User: What surface of CopZ, a copper resistance protein from Eubacteriales, does this nanobody cover?

Target: MFKITVDVDGMQCGMCENHVNEAVRGAFPVKKVSSSHSKKQTVIITEQDIDEQELKAVIDGTGYESGAVKKEPYEKKGLFGFMK

Starting nanobody: EVQLVESGGGLVQPGRSLTLSCAASGFTSDDYDDGWYRQAPGKQRELVAAIDDSRIYYADSVKGRFTISRDNAKNSIYLQMNSLRPEDTALYYCAREDERIFEPPKIYWGQGTQVTVSS

Computed backbone of the complex, before any changes:
């Protein structure tokens, strides 16, 4: 799995966060997406790699401004505390 | 809003089988850990089985008898319980854990379904 972190400027509240999250969910087969206006980030967990330019275009289409993209391997933590 | 609803519990004789079902609704992610817990009277709640997309866990007391599965398209989690014993008598809970990104993890619980194994 991949963890993709995108800098996002212009989000002001939870409704802005939801707007970005729904745009990403509608465009890509993600496992999880969450946005934070205070951290100016959208974080995506996905099994399939996502093209950086397509992702930025989707986020920019919400009216907010995408910035740097960081991709890294992602390992899920415990399974109710009983597995790694 | 979000909801887990168990069904399939009942009174059965030792050696029989039951299938528990859990319907999940209102959840917006595709990255949850799902599990079945049970609690017998006077005992602590214990994890019986857990599942995600790549891993499965069983408590030693149920290995080889119980099988957890889920169908993400139907938003349903299942527990097949075979070779039931009186000591399996408990209230069985569906549970879902969200390993949230910007917030601490959260566990959602169903209402429970009673399984009674008696002659």
């Amino acid at each position: 799995m991949f963890k993709i972190t995108v800098d996002v400027d212009g989000m002001q509240c939870g409704m802005c966060e939801n707007h970005v999250n729904e745009a990403v969910r509608g465009a890509f087969p993600v496992k999880k997406v969450s946005s934070s206006h205070s951290k100016k980030q959208t974080v995506i967990i996905t099994e399939q790699d996502i093209d950086e330019q397509e992702l930025k275009a989707v986020i920019d289409g919400t009216g907010y401004e995408s910035g740097a993209v960081k991709k890294e391997p992602y390992e899920k933590k415990g399974l109710f505390g009983f597995m790694k | 809003e979000v909801q887990l609803v168990e069904s399939g519990g009942g009174l059965v004789q030792p050696g029989r089988s039951l299938t528990l079902s859990c319907a999940a609704s209102g959840f917006t992610s595709d990255d949850y850990d799902d599990g079945w817990y049970r609690q017998a009277p006077g005992k602590q709640r214990e994890l019986v089985a857990a599942i995600d997309d790549s891993r499965i866990y069983y408590a030693d007391s149920v290995k080889g008898r119980f099988t957890i599965s889920r169908d993400n398209a139907k938003n349903s989690i299942y527990l097949q319980m075979n070779s039931l014993r009186p000591e399996d008598t408990a209230l069985y809970y569906c549970a879902r854990e969200d390993e949230r990104i910007f917030e601490p993890p959260k566990i959602y619980w169903g209402q429970g379904t009673q399984v009674t194994v008696s002659s």

Reply: It covers the target's strands around Lys31 to Ser36 and Val43, plus a loop near the C terminus that carries Lys76, Leu79, Phe80 and Phe82. Numbering is sequential along each chain and follows no antibody scheme. All structures and binding outcomes here are predicted rather than measured. Each step is compared with the reference, the best design so far.

User: What does D34I do in CDR1?

Reply: It scores below the reference. Both Asp34 and its replacement only graze the target's Phe80. Other CDR1 residues gain hydrogen bonds, but the binder's Asp98 loses its salt bridge to the target's Lys32, so the cost may be indirect.

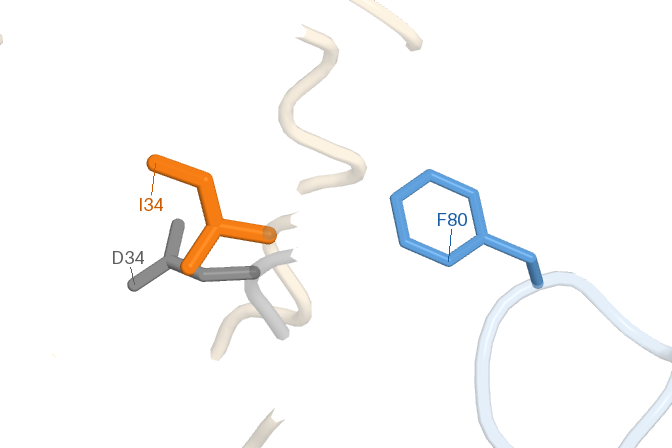
D34I near the target's Phe80, with the old side chain gray, the new one orange and target residues blue. Here and below, any dashes link polar atoms that lie close in one sampled model; only those that persist from model to model count as bonds in the text.

User: And Y32F, in the same loop?

Reply: The edit is predicted to be harmless but no improvement, so the reference stays. Either ring lies at the fringe of the target's Lys76, and the tyrosine hydroxyl appears dispensable.

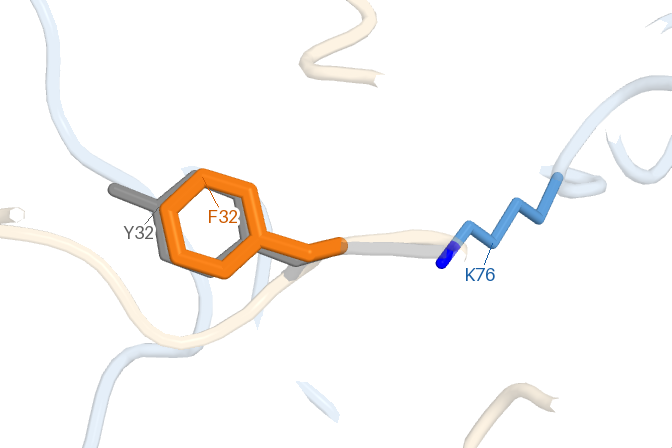
Y32F beside the target's Lys76.

User: What about I101W in CDR3?

Reply: The calculation strongly disfavors it. The binder's Ile101 rests against the target's Lys32, Ser34 and Val43, whereas the tryptophan variant cannot be placed reliably. The indole is probably too bulky for this spot on the strands.

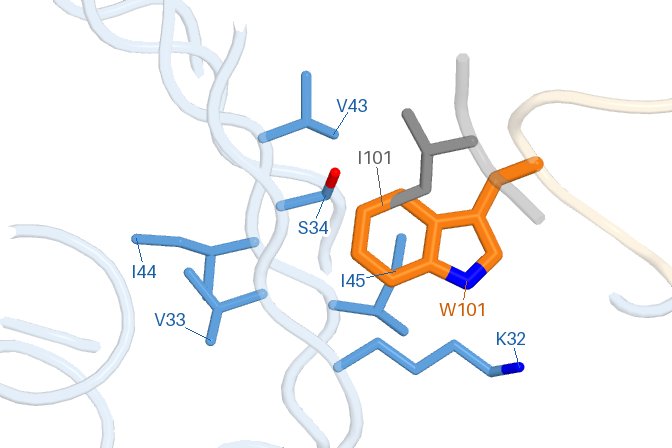
I101W with target residues including Lys32, Ser34 and Val43.

User: How does Y32K fare?

Reply: Predicted affinity is far lower. Tyr32 hardly meets the target's Lys76, yet with lysine no dependable binding arrangement emerges. Since phenylalanine is tolerated, the ring may support CDR1's shape, or a positive charge may be unwelcome near Lys76.

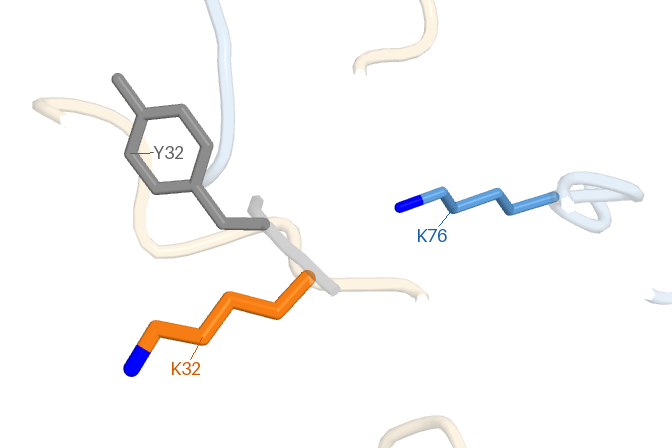
Y32K beside the target's Lys76.

User: What happens with D98V in CDR3?

Reply: It gives a poorer predicted binder. Valine cannot form Asp98's salt bridge with the target's Lys32, which is a plausible cause, although the variant's position on the target is uncertain.

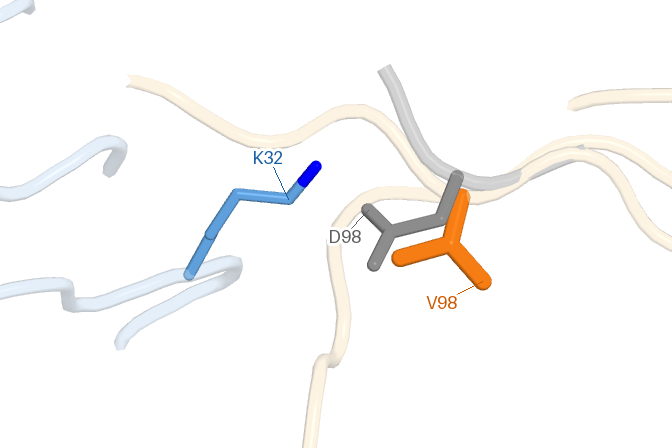
D98V overlaid on the reference pose, with the target's Lys32.

User: And D31W in CDR1?

Reply: It scores about level with the reference and is not kept. Asp31 has a backbone hydrogen bond to the target's Lys31 and a salt bridge to Lys76. Tryptophan gives these up and spreads over the target's Met1, Lys31, Lys32, Ile45, Tyr74 and Lys76, apparently an even trade of polar bonds for packing.

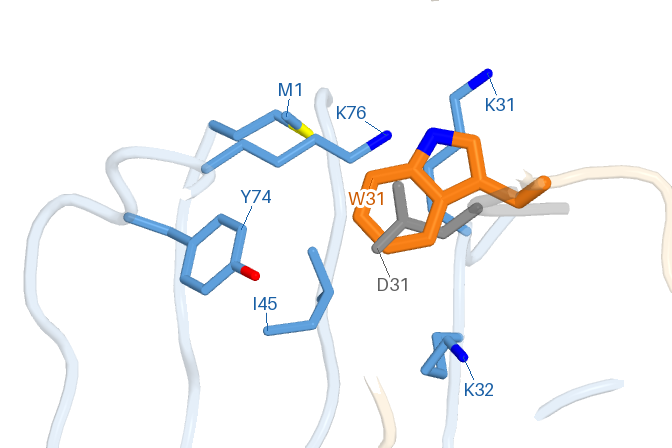
D31W among the target's Met1, Lys31, Lys32, Ile45, Tyr74 and Lys76.

User: What does D52Y do in CDR2?

Reply: It is predicted to be harmful. Asp52 skims the target's Lys76 and Leu79, while tyrosine reaches Met83. New salt bridges form elsewhere, but the binder's Asp33 and Ala50 both come off Leu79, which may outweigh them.

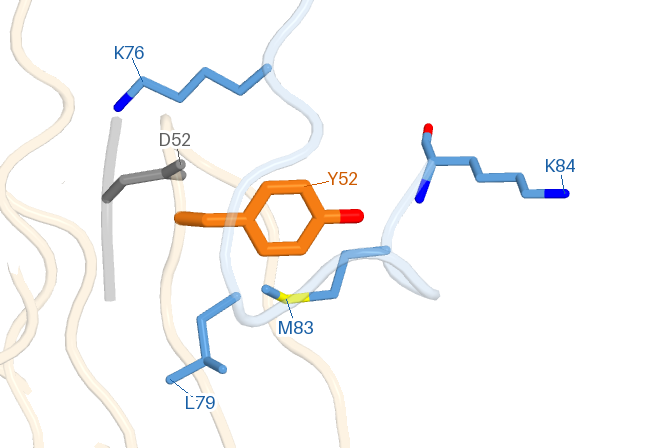
D52Y with the target's Lys76, Leu79, Met83 and Lys84.

User: How about I107E in CDR3?

Reply: Predicted affinity is lower. Ile107 has no consistent partner, and glutamate lies against the target's Leu79. That leucine now meets the binder's Tyr37 in place of Asp33 and Ala50. A charge probably suits this nonpolar neighborhood poorly.

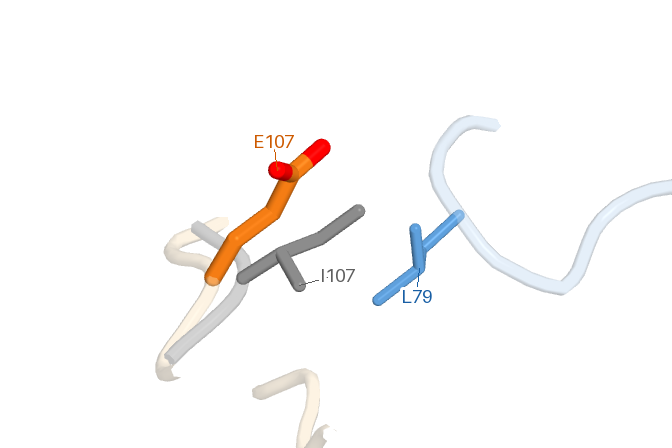
I107E by the target's Leu79, with the old binder overlaid on the new pose.

User: What is the outcome for D34L?

Reply: The calculation disfavors it. Leucine loses even Asp34's faint touch on the target's Phe80, and the binder's Asp31 and Asp98 lose their salt bridges to the target's Lys76 and Lys32. As with isoleucine, a hydrophobic residue here may disturb the surrounding loops.

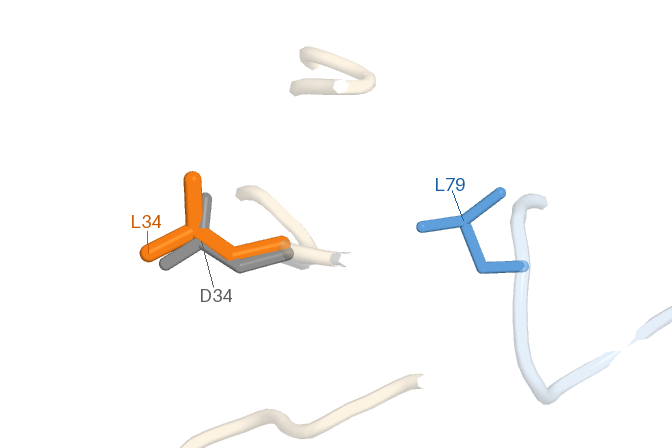
D34L and the target's Leu79, with the old binder overlaid on the new pose.

User: And F102P in CDR3?

Reply: It scores far below the reference. Phe102 lies across the target's Ser34, Ser35, Ser36, Lys39 and Val43, and with proline the modelled complex is unreliable. Losing the broad ring is a likely cause, and proline also restricts the backbone.

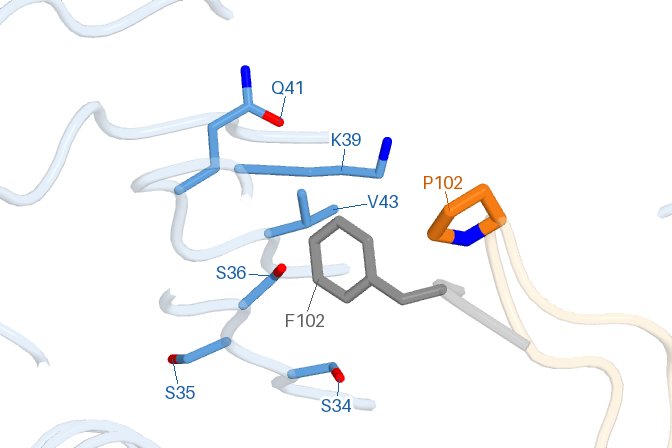
F102P overlaid on the reference pose, with the target's Ser34 to Ser36, Lys39, Gln41 and Val43.

User: What comes of D52L?

Reply: This is a poorer predicted binder. Leucine engages the target's Phe80 and Met83, and the binder shifts, with Asp33 and Ala50 again leaving the target's Leu79. Both larger replacements for Asp52 seem to rearrange the contacts with this loop unfavorably.

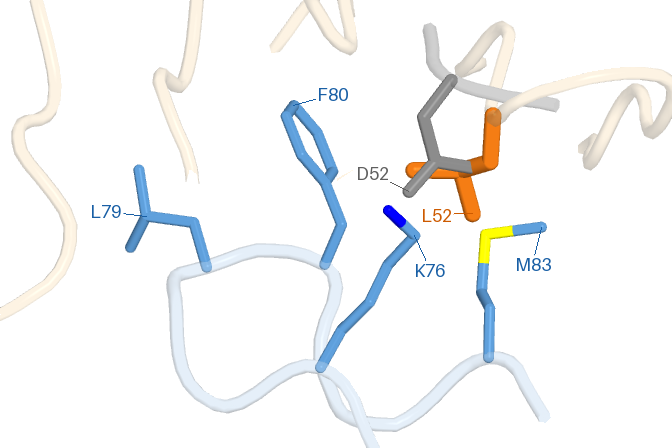
D52L with the target's Lys76, Leu79, Phe80 and Met83.

User: What does E97A do in CDR3?

Reply: It is favored by the calculation and becomes the reference. Glu97 leans on the target's Phe80, whereas alanine touches both Leu79 and Phe80, and the binder's Glu99 settles against Gly78 and Leu79. Some contacts go, including the salt bridge from the binder's Asp31 to the target's Lys76. A small, uncharged side chain probably accommodates the hydrophobic loop better.

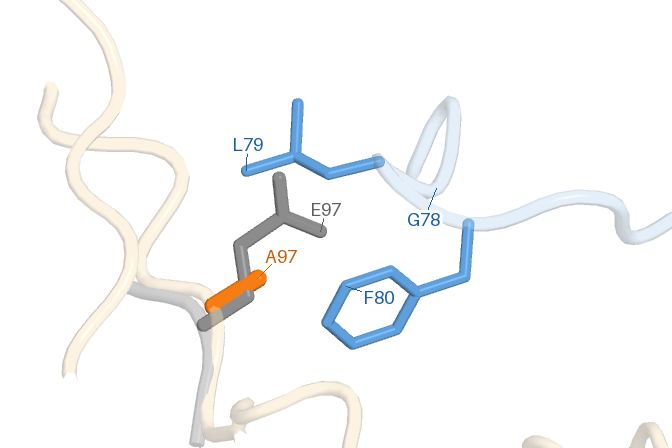
E97A with the target's Gly78, Leu79 and Phe80.

User: With Ala97 in place, what about I107V?

Reply: Predicted affinity is higher, and the edit is carried forward. Isoleucine only brushes the target's Phe80, while the shorter valine sits against it, suggesting a closer fit. Elsewhere the binder's Thr28 gains a hydrogen bond to the target's Arg25, and its Arg55 loses one to the target's Lys77 backbone.

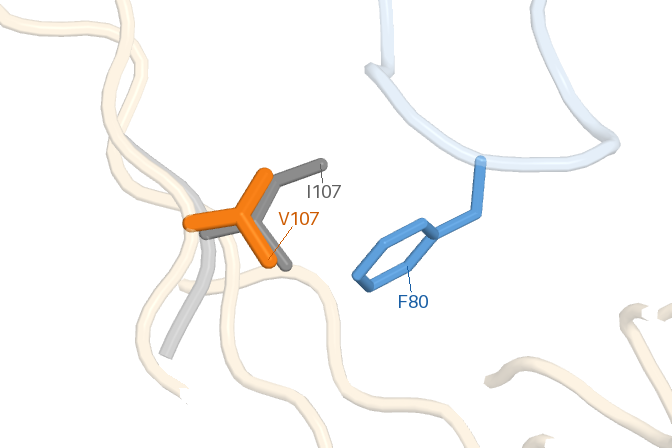
I107V beside the target's Phe80.

User: How does E99D fare in CDR3?

Reply: It is predicted to be very harmful. Glu99 contacts the target's Lys77 and Leu79 and hydrogen bonds to the Gly78 backbone. Aspartate bonds to the Lys77 backbone instead and loses that packing, while the binder's Tyr37 leaves the target's Phe80. The charge is unchanged, so reach seems to matter.

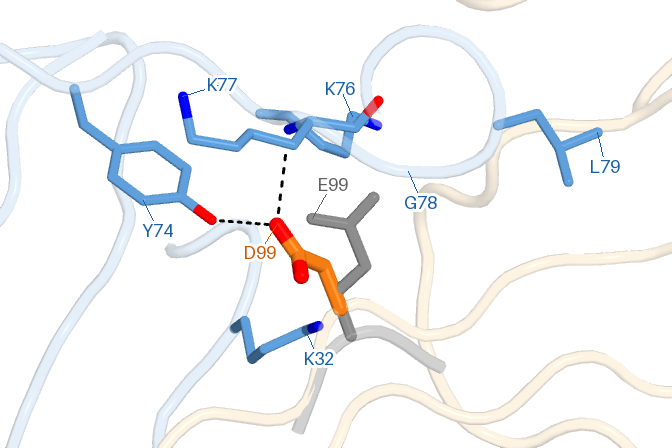
E99D with the target's Lys32, Tyr74 and Lys76 to Leu79.

User: What does D98V do on this reference?

Reply: It scores far below it. Asp98's salt bridge to the target's Lys32 disappears and valine finds no lasting partner. The binder shifts, and its Thr28 separates from the target's Arg25. The charge pair probably helps hold the binder in position.

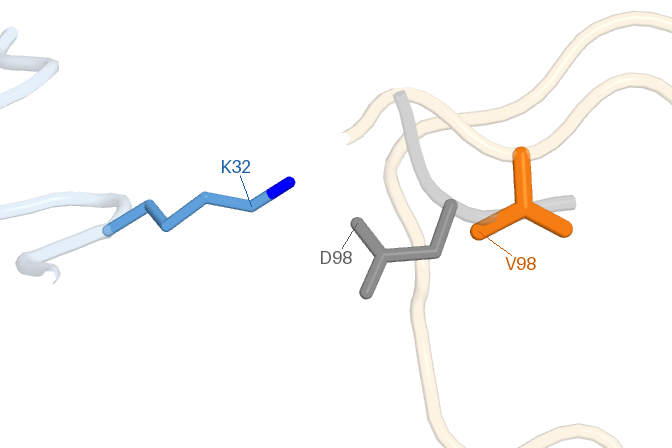
D98V with the target's Lys32.

User: And F102N?

Reply: Predicted affinity is much lower. In the reference, Phe102 covers the target's Ser34 to Ser36, Lys39, Gln41 and Val43, and the asparagine variant has no trustworthy placement. Together with the proline step, this points to a need for the large ring.

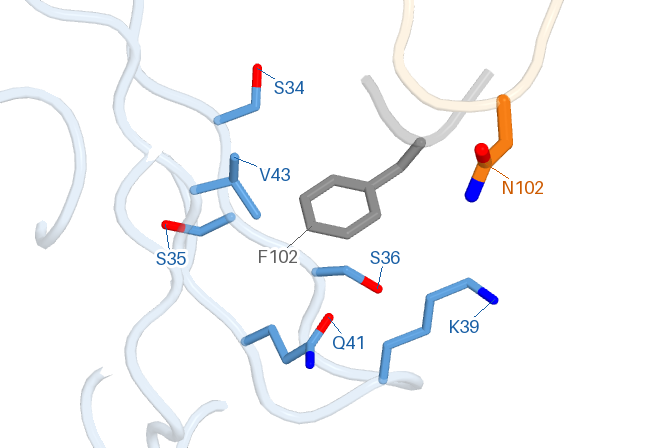
F102N overlaid on the reference pose, with the target's Ser34 to Ser36, Lys39, Gln41 and Val43.

User: What about A97E, which restores the starting residue?

Reply: It is strongly disfavored by the calculation. Glutamate still touches the target's Phe80 and hydrogen bonds to its backbone, but lacks alanine's contact with Leu79. The binder's Asp30 also loses its salt bridge to the target's Lys31. This supports the idea that a small nonpolar residue fits best here.

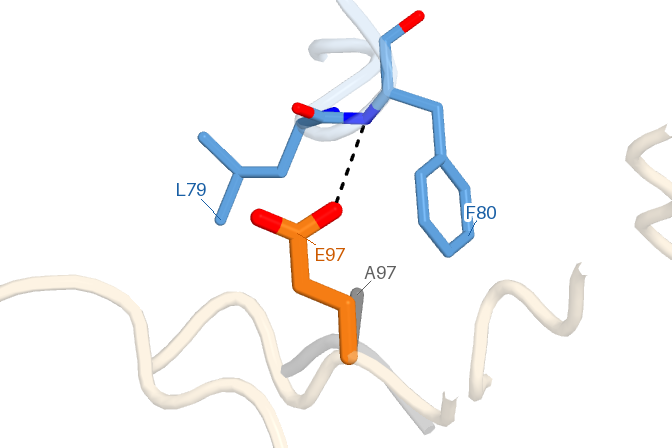
A97E with the target's Leu79 and Phe80.

User: How does D31W fare on this reference?

Reply: Here it is predicted to be harmful. Tryptophan covers the same patch as before, but the aspartate it replaces now forms a salt bridge with the target's Lys32. The binder's Thr28 and Ser29 also lose their contacts with the target's Arg25 and Lys32, so the trade appears to cost more in this setting.

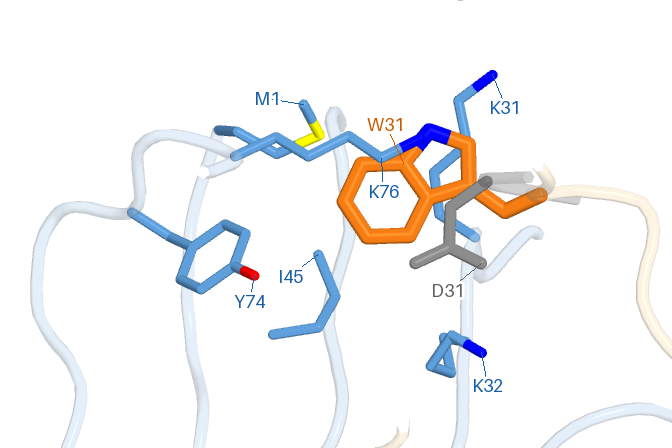
D31W among the target's Met1, Lys31, Lys32, Ile45, Tyr74 and Lys76.

User: What does S29D do in CDR1?

Reply: It scores above the reference and replaces it. Ser29 rests against the target's Lys32. Aspartate keeps that contact and adds salt bridges to Arg25 and Lys32, so complementary charge is the likely benefit.

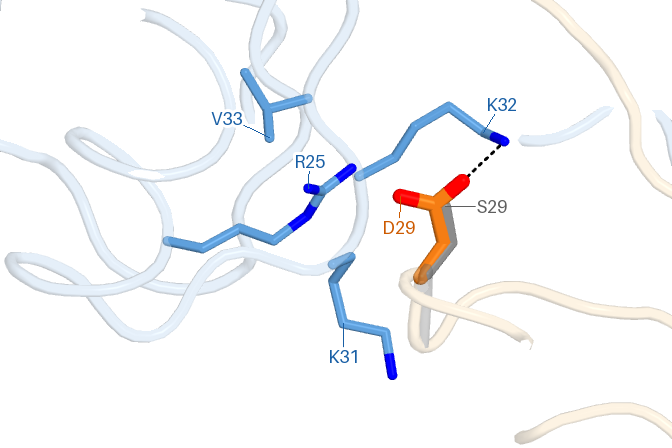
S29D with the target's Arg25, Lys31, Lys32 and Val33.

User: Which design ranks highest overall?

Reply: The one carrying S29D, E97A and I107V, a far better predicted binder than the start, with a confidently modelled interface.

Its sequence: EVQLVESGGGLVQPGRSLTLSCAASGFTDDDYDDGWYRQAPGKQRELVAAIDDSRIYYADSVKGRFTISRDNAKNSIYLQMNSLRPEDTALYYCARADERIFEPPKVYWGQGTQVTVSS

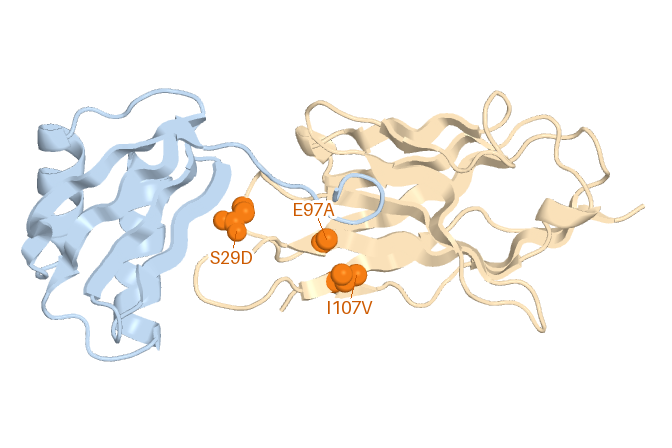
The whole final complex, with the target pale blue, the binder pale orange and the side chains from S29D, E97A and I107V as orange spheres.

User: What does this target want from a binder?

Reply: The predictions favor acidic side chains facing the target's Arg25, Lys31, Lys32 and Lys76, supplied by the binder's Asp29, Asp30, Asp31, Asp33, Asp53 and Asp98. On the strands they favor a moderately sized aliphatic residue, Ile101, next to a broad aromatic one, Phe102.

For the target's Leu79 and Phe80, they favor compact nonpolar residues, the binder's Ala97 and Val107, with framework residues Tyr37 and Leu47 also surrounding Phe80. The binder's Glu99 seems to need its full length to reach the target's Gly78 and Leu79.

They disfavor glutamate at binder positions 97 and 107, tryptophan at 101, a shorter acid at 99, valine at 98 and loss of the ring at 32 or 102. Tryptophan at 31 is at best neutral. Hydrophobic replacements for Asp34 and Asp52 also score lower, so a position with little direct contact is not necessarily free to change.